Biochemist: Which surface of the target does this nanobody cover? The target is a GIY-YIG domain-containing protein from the Bacteroidota/Chlorobiota group.

Target sequence: MFDELEKYKQKDHFFFMGEEEEIYSVCNAPRAESGVYIVYALQGGGIELVYIGSSGKVNNKGKIRHQLGGLYDEIVGLHMFAKETRKKSLGQKLKAEKIEALDVYWYVTLDSENKDIPLFVKATIMQRFYEMSGRLPRWNKEF

Starting nanobody: DVQLVESGGGLVQPGGSLRLSCAASESISSGAWSAWYRQGPGEQRELVAVISSKGRTFYADSVKGRFTISRDNAKNMVYLLMSNLRPEDTAVYYCNRQGATPWGQGTQVTVSS

This is the structural model for those sequences.
């Protein structure tokens, strides 16, 4: 949990509990909003932060460029994985790693109160993770 | 809009048991996941247990084998049965359910000899 994310008013989380579910059926992230998301893996009674992601951009005219489907599609499209591995079901990927569930937190960083560029917020929390652990989250291959 | 109210906490000796209850102000979809969290003195809120829409469960290591999450769909209730309580289980316990506004007042559990 990152304290600096608590200021965002539009935020929530959801659980994905393995191969009997589809992530699109449990994902409650907004389809027209931009921000960051954090994926926690629940395994063997432990909880590990495994991915930090974002959706949405700001262009050189100051215009917000929501990706089609916003945070929802970024998460449901499994962008936490490399494109070549996205064909496998999420349940199969989790079973292979012996992960029992995901807990996914998302935060809208561009709204009426906050004009924080999603990539900047992502980079800030990635830097904090790196300072605390000496590495990136294990699903963030490079940054 | 949907509010959650936790109850069933109290003062108990080590080795004792309590059952926590989570009531919703309105009906919640039967397909909802439900979870219990706790926050001890000076600590961050931590996940204790989750039950999925299909009845699958996850427990944190610190409570596995001692706590049981369950639900009663007819009464729109979620429970946490806590057995063999230890001083380190002392915390405010919060429920969280899909579709409900998170973090009510919680219910205090105090385990002391």
């Amino acid at each position: 949990m990152f304290d600096e994310l608590e200021k965002y008013k539009q935020k929530d989380h959801f659980f994905f509990m393995g191969e009997e579910e589809e992530i699109y059926s449990v994902c409650n992230a907004p389809r027209a909003e931009s921000g960051v998301y954090i994926v926690y893996a629940l395994q063997g009674g432990g909880i590990e932060l495994v991915y930090i992601g974002s959706s949405g951009k700001v262009n050189n005219k100051g215009k917000i460029r929501h990706q089609l489907g916003g945070l929802y599609d970024e998460i449901v499209g499994l962008h936490m994985f490399a494109k070549e591995t996205r064909k496998k079901s999420l349940g199969q990927k989790l079973k292979a790693e012996k992960i029992e569930a995901l807990d996914v937190y998302w935060y809208v960083t561009l709204d009426s109160e906050n004009k924080d560029i999603p990539l900047f917020v992502k980079a800030t929390i990635m830097q904090r993770f790196y300072e605390m652990s000496g590495r990136l989250p294990r699903w963030n291959k490079e940054f | 809009d949907v509010q959650l109210v936790e109850s069933g906490g109290g003062l108990v000796q080590p080795g004792g048991s309590l059952r926590l209850s989570c009531a919703a102000s309105e009906s919640i979809s039967s397909g909802a996941w439900s979870a219990w969290y706790r926050q001890g003195p000076g600590e961050q809120r931590e996940l204790v247990a989750v039950i999925s829409s299909k009845g699958r469960t996850f427990y944190a290591d610190s409570v596995k084998g001692r706590f049981t999450i369950s639900r009663d769909n007819a009464k729109n209730m979620v429970y946490l049965l806590m057995s063999n309580l230890r001083p380190e289980d002392t915390a405010v316990y919060y429920c969280n359910r899909q579709g409900a506004t998170p973090w009510g007042q919680g219910t205090q559990v105090t385990v002391s000899s």

Structural biologist: It covers a largely hydrophobic patch of strands and the adjoining loops, with glutamates at the edge. Binder W33, A35, L47 and V50 gather around target F15, while binder F58 lies against target L42, G45 and E100. Numbering runs sequentially along each chain, without an antibody scheme. All structures and binding effects here are computed, and none is measured.

Biochemist: What happens with the binder mutations S52H+F58T?

Structural biologist: Predicted affinity falls sharply. In the starting CDR2, S52 rests against target M17 and F58 covers the patch around target L42. The mutated nanobody cannot be placed reliably, so there are no new contacts to interpret, and neither mutation can be singled out. The start remains the reference, meaning the best design so far.

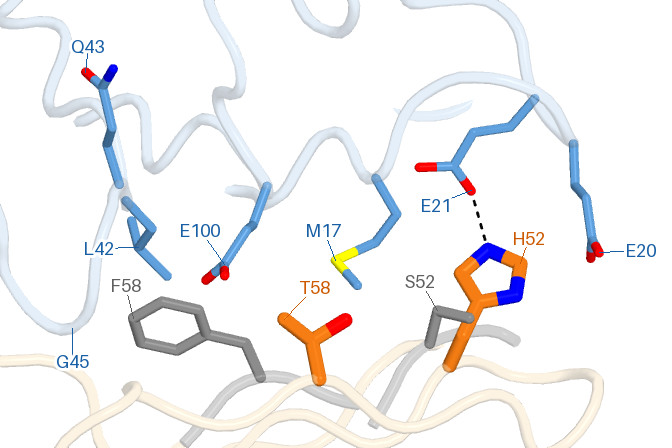
S52H+F58T near target M17, L42 and E100, with old side chains gray, new ones orange and target residues blue. Only one of the repeated predictions is pictured each time, with dashes for its possible hydrogen bonds; a bond that most other predictions lack is treated as absent in the text.

Biochemist: And F58V on its own?

Structural biologist: This candidate is predicted to bind more weakly. Valine still meets target L42 and E100 and adds M17, but loses G45. A short, branched side chain probably covers this patch less well than a flat ring.

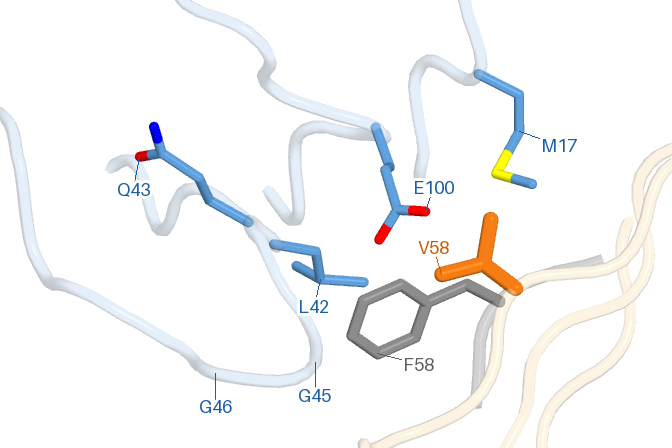
F58V with target M17, L42, G45 and E100.

Biochemist: What about V50I+F58S?

Structural biologist: The pair is predicted to impair binding greatly. Binder V50 normally sits against target F15 and M17, but this candidate has no dependable binding arrangement. Crowding at 50 and loss of the ring at 58 are both plausible causes.

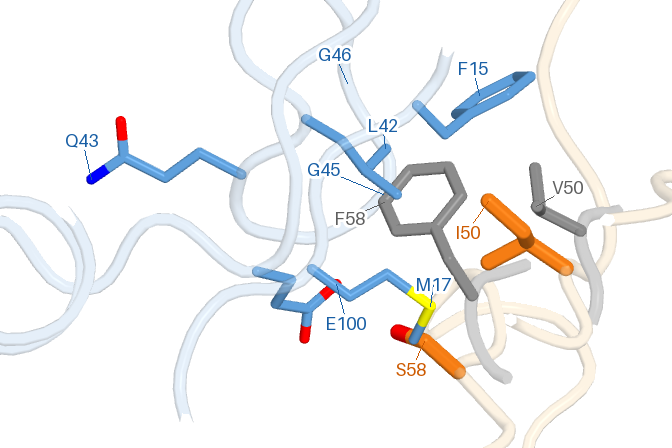
V50I+F58S with target F15, M17, L42 and E100.

Biochemist: How does Y59T, also in CDR2, fare?

Structural biologist: Predicted affinity rises, and this becomes the reference. Tyrosine and threonine both only graze target G45, so the local contacts do not explain the gain. Elsewhere, binder K54 comes against target E20, possibly through a shift in the loop.

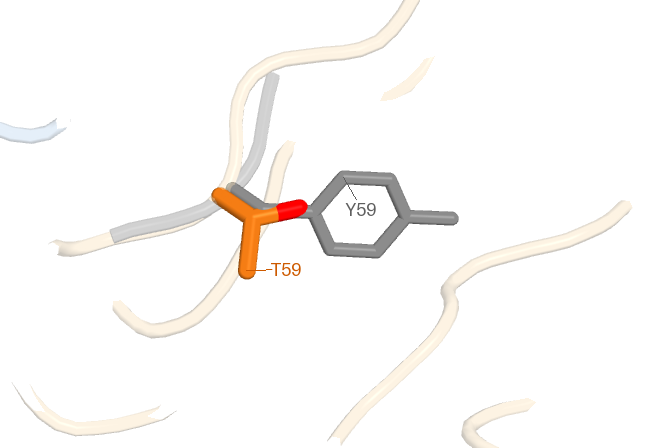
Y59T, with no target residue near enough to be drawn.

Biochemist: What does G31Q+R56E do?

Structural biologist: Predicted affinity is essentially unchanged, so the reference stays. In CDR1, G31Q gives up a faint contact with target E21. In CDR2, R56E loses a salt bridge to target E19 and hydrogen bonds to the backbone of M17 and E100, and merely brushes M17. The contacts do not show why these losses cost so little.

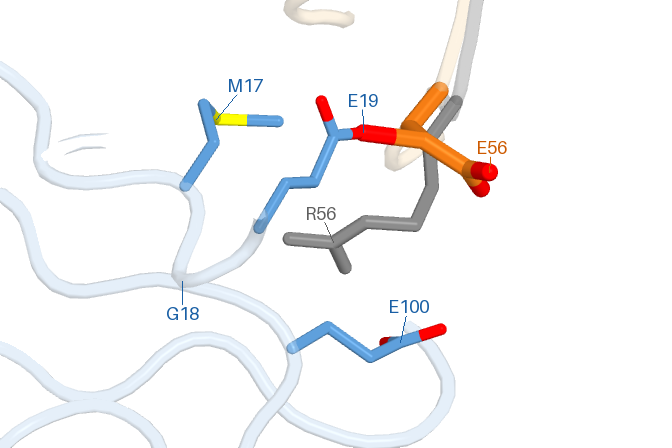
R56E with target M17, E19 and E100.

Biochemist: What about F58W?

Structural biologist: It is predicted to improve binding and is carried forward. In the reference, phenylalanine contacts target L42, G45 and I47. Tryptophan keeps these, extends to G46 and E100, and hydrogen-bonds to the backbone of G44. Glycines leave their backbone exposed, which likely suits a broad ring with an NH donor. The gain comes despite binder Y37 losing contact with target H13 and D103.

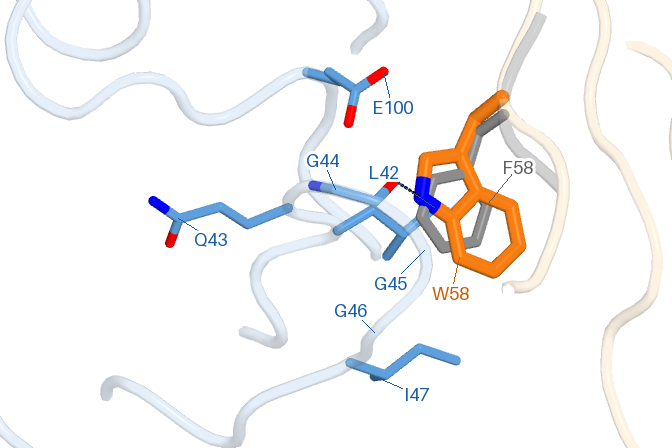
F58W with target L42, G44, G45, G46, I47 and E100.

Biochemist: And I28Y+S52G?

Structural biologist: This candidate is predicted to bind more tightly, and both mutations join the reference. Position 28 in CDR1 makes no lasting target contact before or after. At 52, serine's contact with target M17 gives way to glycine's light touch on M17 and E19. Glycine may let CDR2 settle closer to that target loop, though its effect is not separated from that of I28Y.

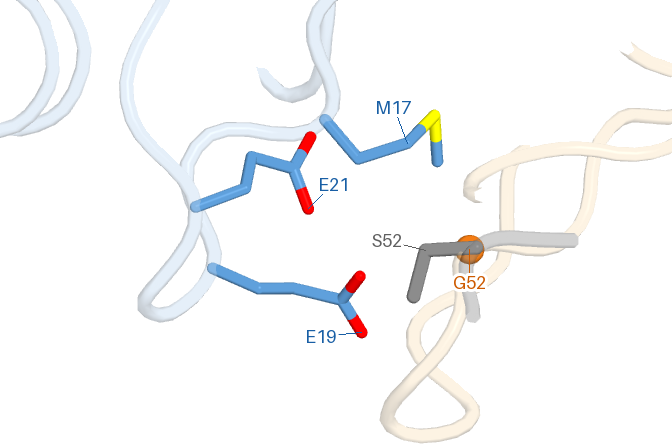
S52G with target M17, E19 and E21.

Biochemist: From there, what does G52Y do?

Structural biologist: Predicted affinity decreases steeply. Tyrosine lies against target M17, but binder V50 loses its own contact with that methionine. The ring seems to displace an existing hydrophobic contact.

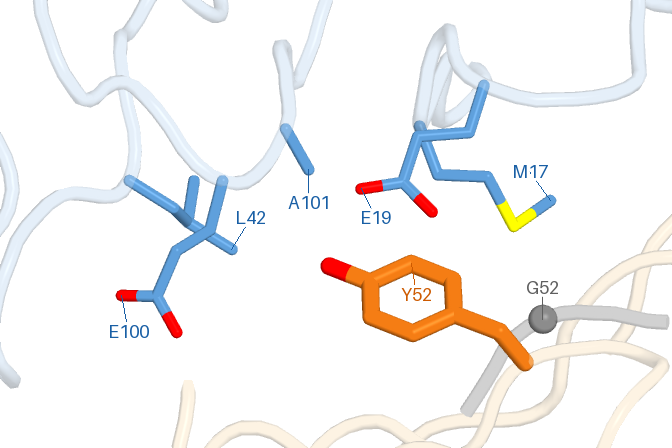
G52Y with target M17, E19, L42 and A101.

Biochemist: And G52W?

Structural biologist: It is predicted to bind more weakly. Tryptophan reaches target F15, M17 and A101, and polar contacts appear elsewhere, including a salt bridge from binder R56 to target E19. However, binder V50 again loses target M17, and R56 loses its hydrogen bonds to the backbone of M17 and E100. The new contacts may partly compensate, which would explain a smaller penalty than tyrosine's.

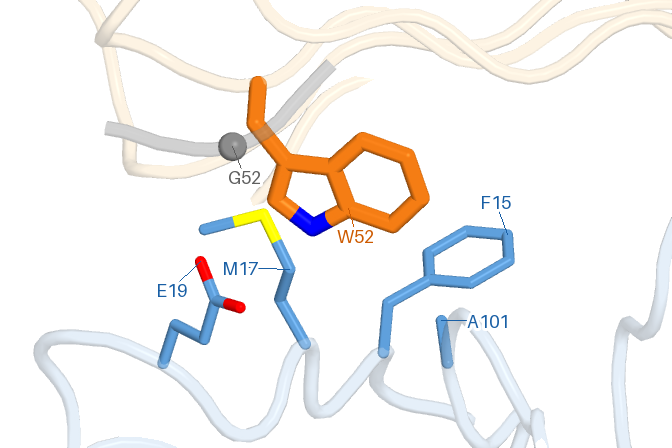
G52W with target F15, M17, E19 and A101.

Biochemist: How does A35F+R56H turn out?

Structural biologist: It is predicted to impair binding severely. In CDR1, phenylalanine keeps alanine's contact with target F15 and adds H13. Histidine at 56 only skims target M17, dropping arginine's hydrogen bonds with M17, E19 and E100. Either that loss or crowding at 35 could be responsible, and the earlier tolerance of G31Q+R56E cautions against blaming 56 alone.

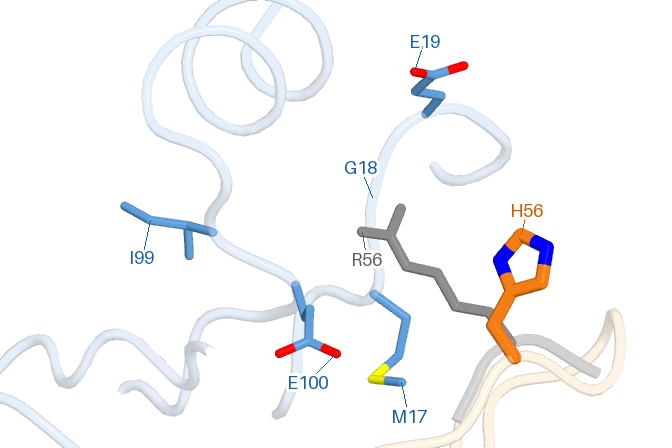
R56H with target M17, E19, I99 and E100.

Biochemist: What about G52Y+G55D?

Structural biologist: Predicted affinity falls a long way. Tyrosine again takes target M17 from binder V50. Position 55 loses its backbone hydrogen bond to target E19, and binder R56 loses its bonds to the target backbone. Aspartate may be unwelcome near E19, but G52Y alone already carries a large penalty.

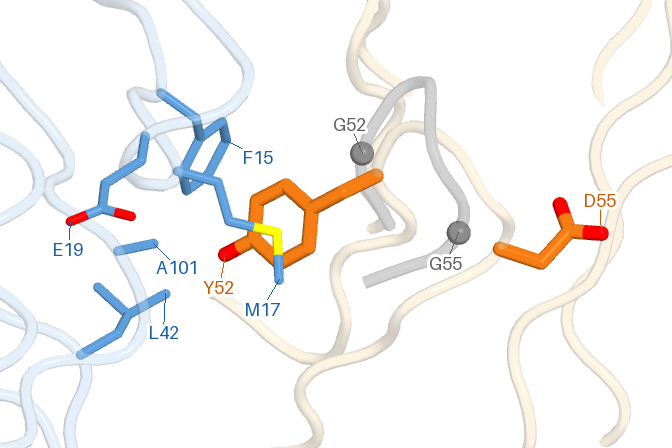
G52Y+G55D with target F15, M17 and E19.

Biochemist: What does W33R do in CDR1?

Structural biologist: Predicted affinity decreases. Tryptophan lies against target F14 and F15. Arginine keeps F15, trades F14 for M17 and V26, and forms a salt bridge with E21, while binder Q98 gains a hydrogen bond to the backbone of target V26. These additions apparently cannot replace an aromatic face against the phenylalanines.

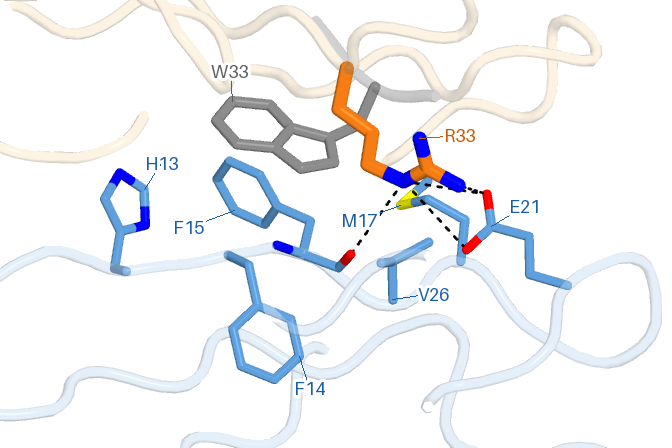
W33R with target F14, F15, M17, E21 and V26.

Biochemist: And N96D in CDR3?

Structural biologist: Predicted affinity increases, making this the reference. Asparagine hardly reaches target H13 in the preceding design, whereas aspartate hydrogen-bonds to it. A carboxylate of nearly the same size is probably a better acceptor for the histidine's NH, especially if that ring carries some positive charge.

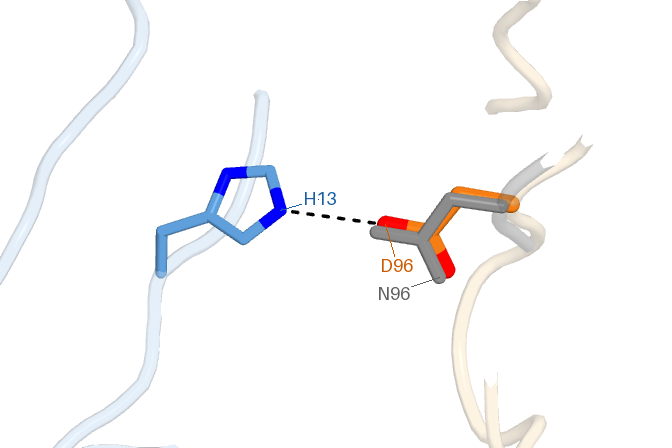
N96D with target H13.

Biochemist: How does G52E+G55S fare?

Structural biologist: This candidate is predicted to bind far more weakly. Glutamate contacts target M17 but brings its negative charge close to target E21. The backbone hydrogen bonds from binder positions 53, 54 and 55 to target E19 disappear. Repulsion and a changed loop shape could both contribute, and the mutations' shares are unresolved.

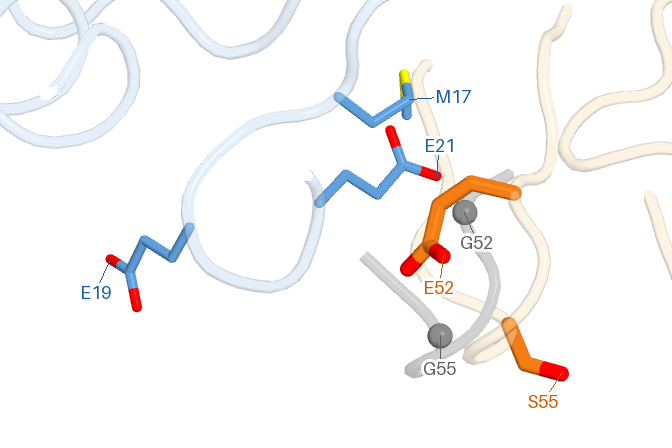
G52E+G55S with target M17, E19 and E21.

Biochemist: What about Q98E in CDR3?

Structural biologist: It is predicted to impair binding. Glutamine hydrogen-bonds to the backbone of target S25, while glutamate only brushes V26, probably because it lacks the amide NH to donate. Binder W33 gains contact with target H13, but binder S53 and K54 lose their hold on target E19.

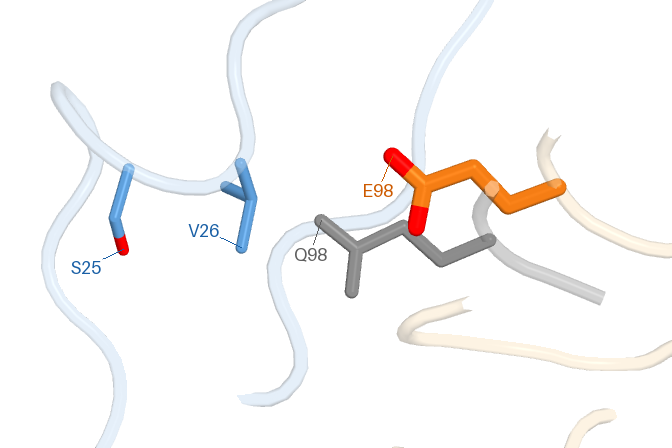
Q98E with target S25 and V26.

Biochemist: And G52R?

Structural biologist: Predicted affinity falls sharply. Arginine lies against target M17, and binder S53 and K54 again lose their backbone hydrogen bonds to target E19. Since even a positive charge fares badly beside this acidic loop, the likelier problem is room or backbone shape.

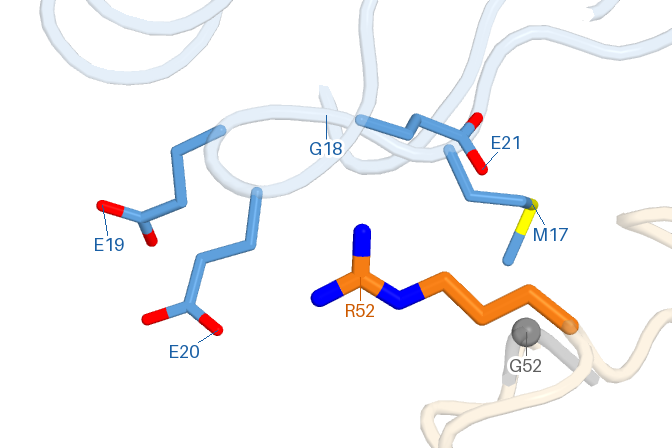
G52R with target M17, E19, E20 and E21.

Biochemist: Which design comes out best overall?

Structural biologist: The one carrying I28Y+S52G+F58W+Y59T+N96D. It is predicted to bind far more tightly than the start, with a confidently modelled interface.

Final sequence: DVQLVESGGGLVQPGGSLRLSCAASESYSSGAWSAWYRQGPGEQRELVAVIGSKGRTWTADSVKGRFTISRDNAKNMVYLLMSNLRPEDTAVYYCDRQGATPWGQGTQVTVSS

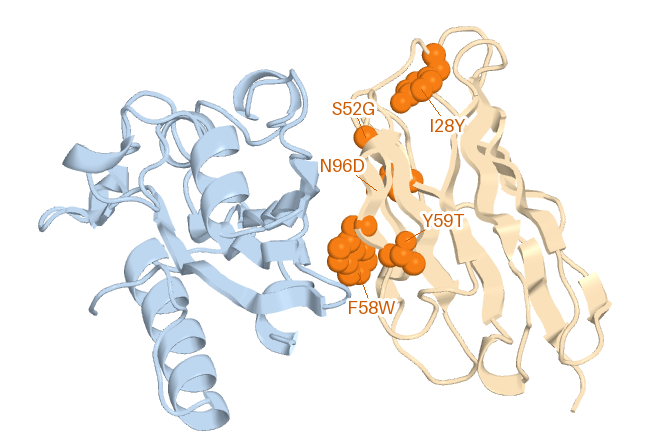
The final complex, with the target pale blue, the binder pale orange and side chains that differ from the start as orange spheres.

Biochemist: So what does this target want from a binder?

Structural biologist: The predictions favor a hydrophobic center with well-placed hydrogen bonds around it. Binder W33 covers target F14 and F15, supported by the smaller A35, L47 and V50, with V50 also meeting target M17. At binder 58 they favor a broad aromatic over target L42, I47 and the glycine loop, with tryptophan ahead of phenylalanine and valine behind it. Binder D61 adds a backbone hydrogen bond to target G45.

In CDR2, they favor glycine at 52, which appears to let the backbone of binder 53 through 56 hydrogen-bond to target E19 while K54 pairs with target E20. In CDR3, they favor an acceptor, D96, for target H13 and a donor, Q98, for the backbone of target S25. Binder T59 helps for unclear reasons, and Y28 has no demonstrated role of its own.

They disfavor long or bulky side chains at 52 whatever the charge, small ones at 58, arginine at 33 and glutamate at 98. Added contacts tend not to pay when they displace V50 from target M17 or pull the binder's backbone away from target E19.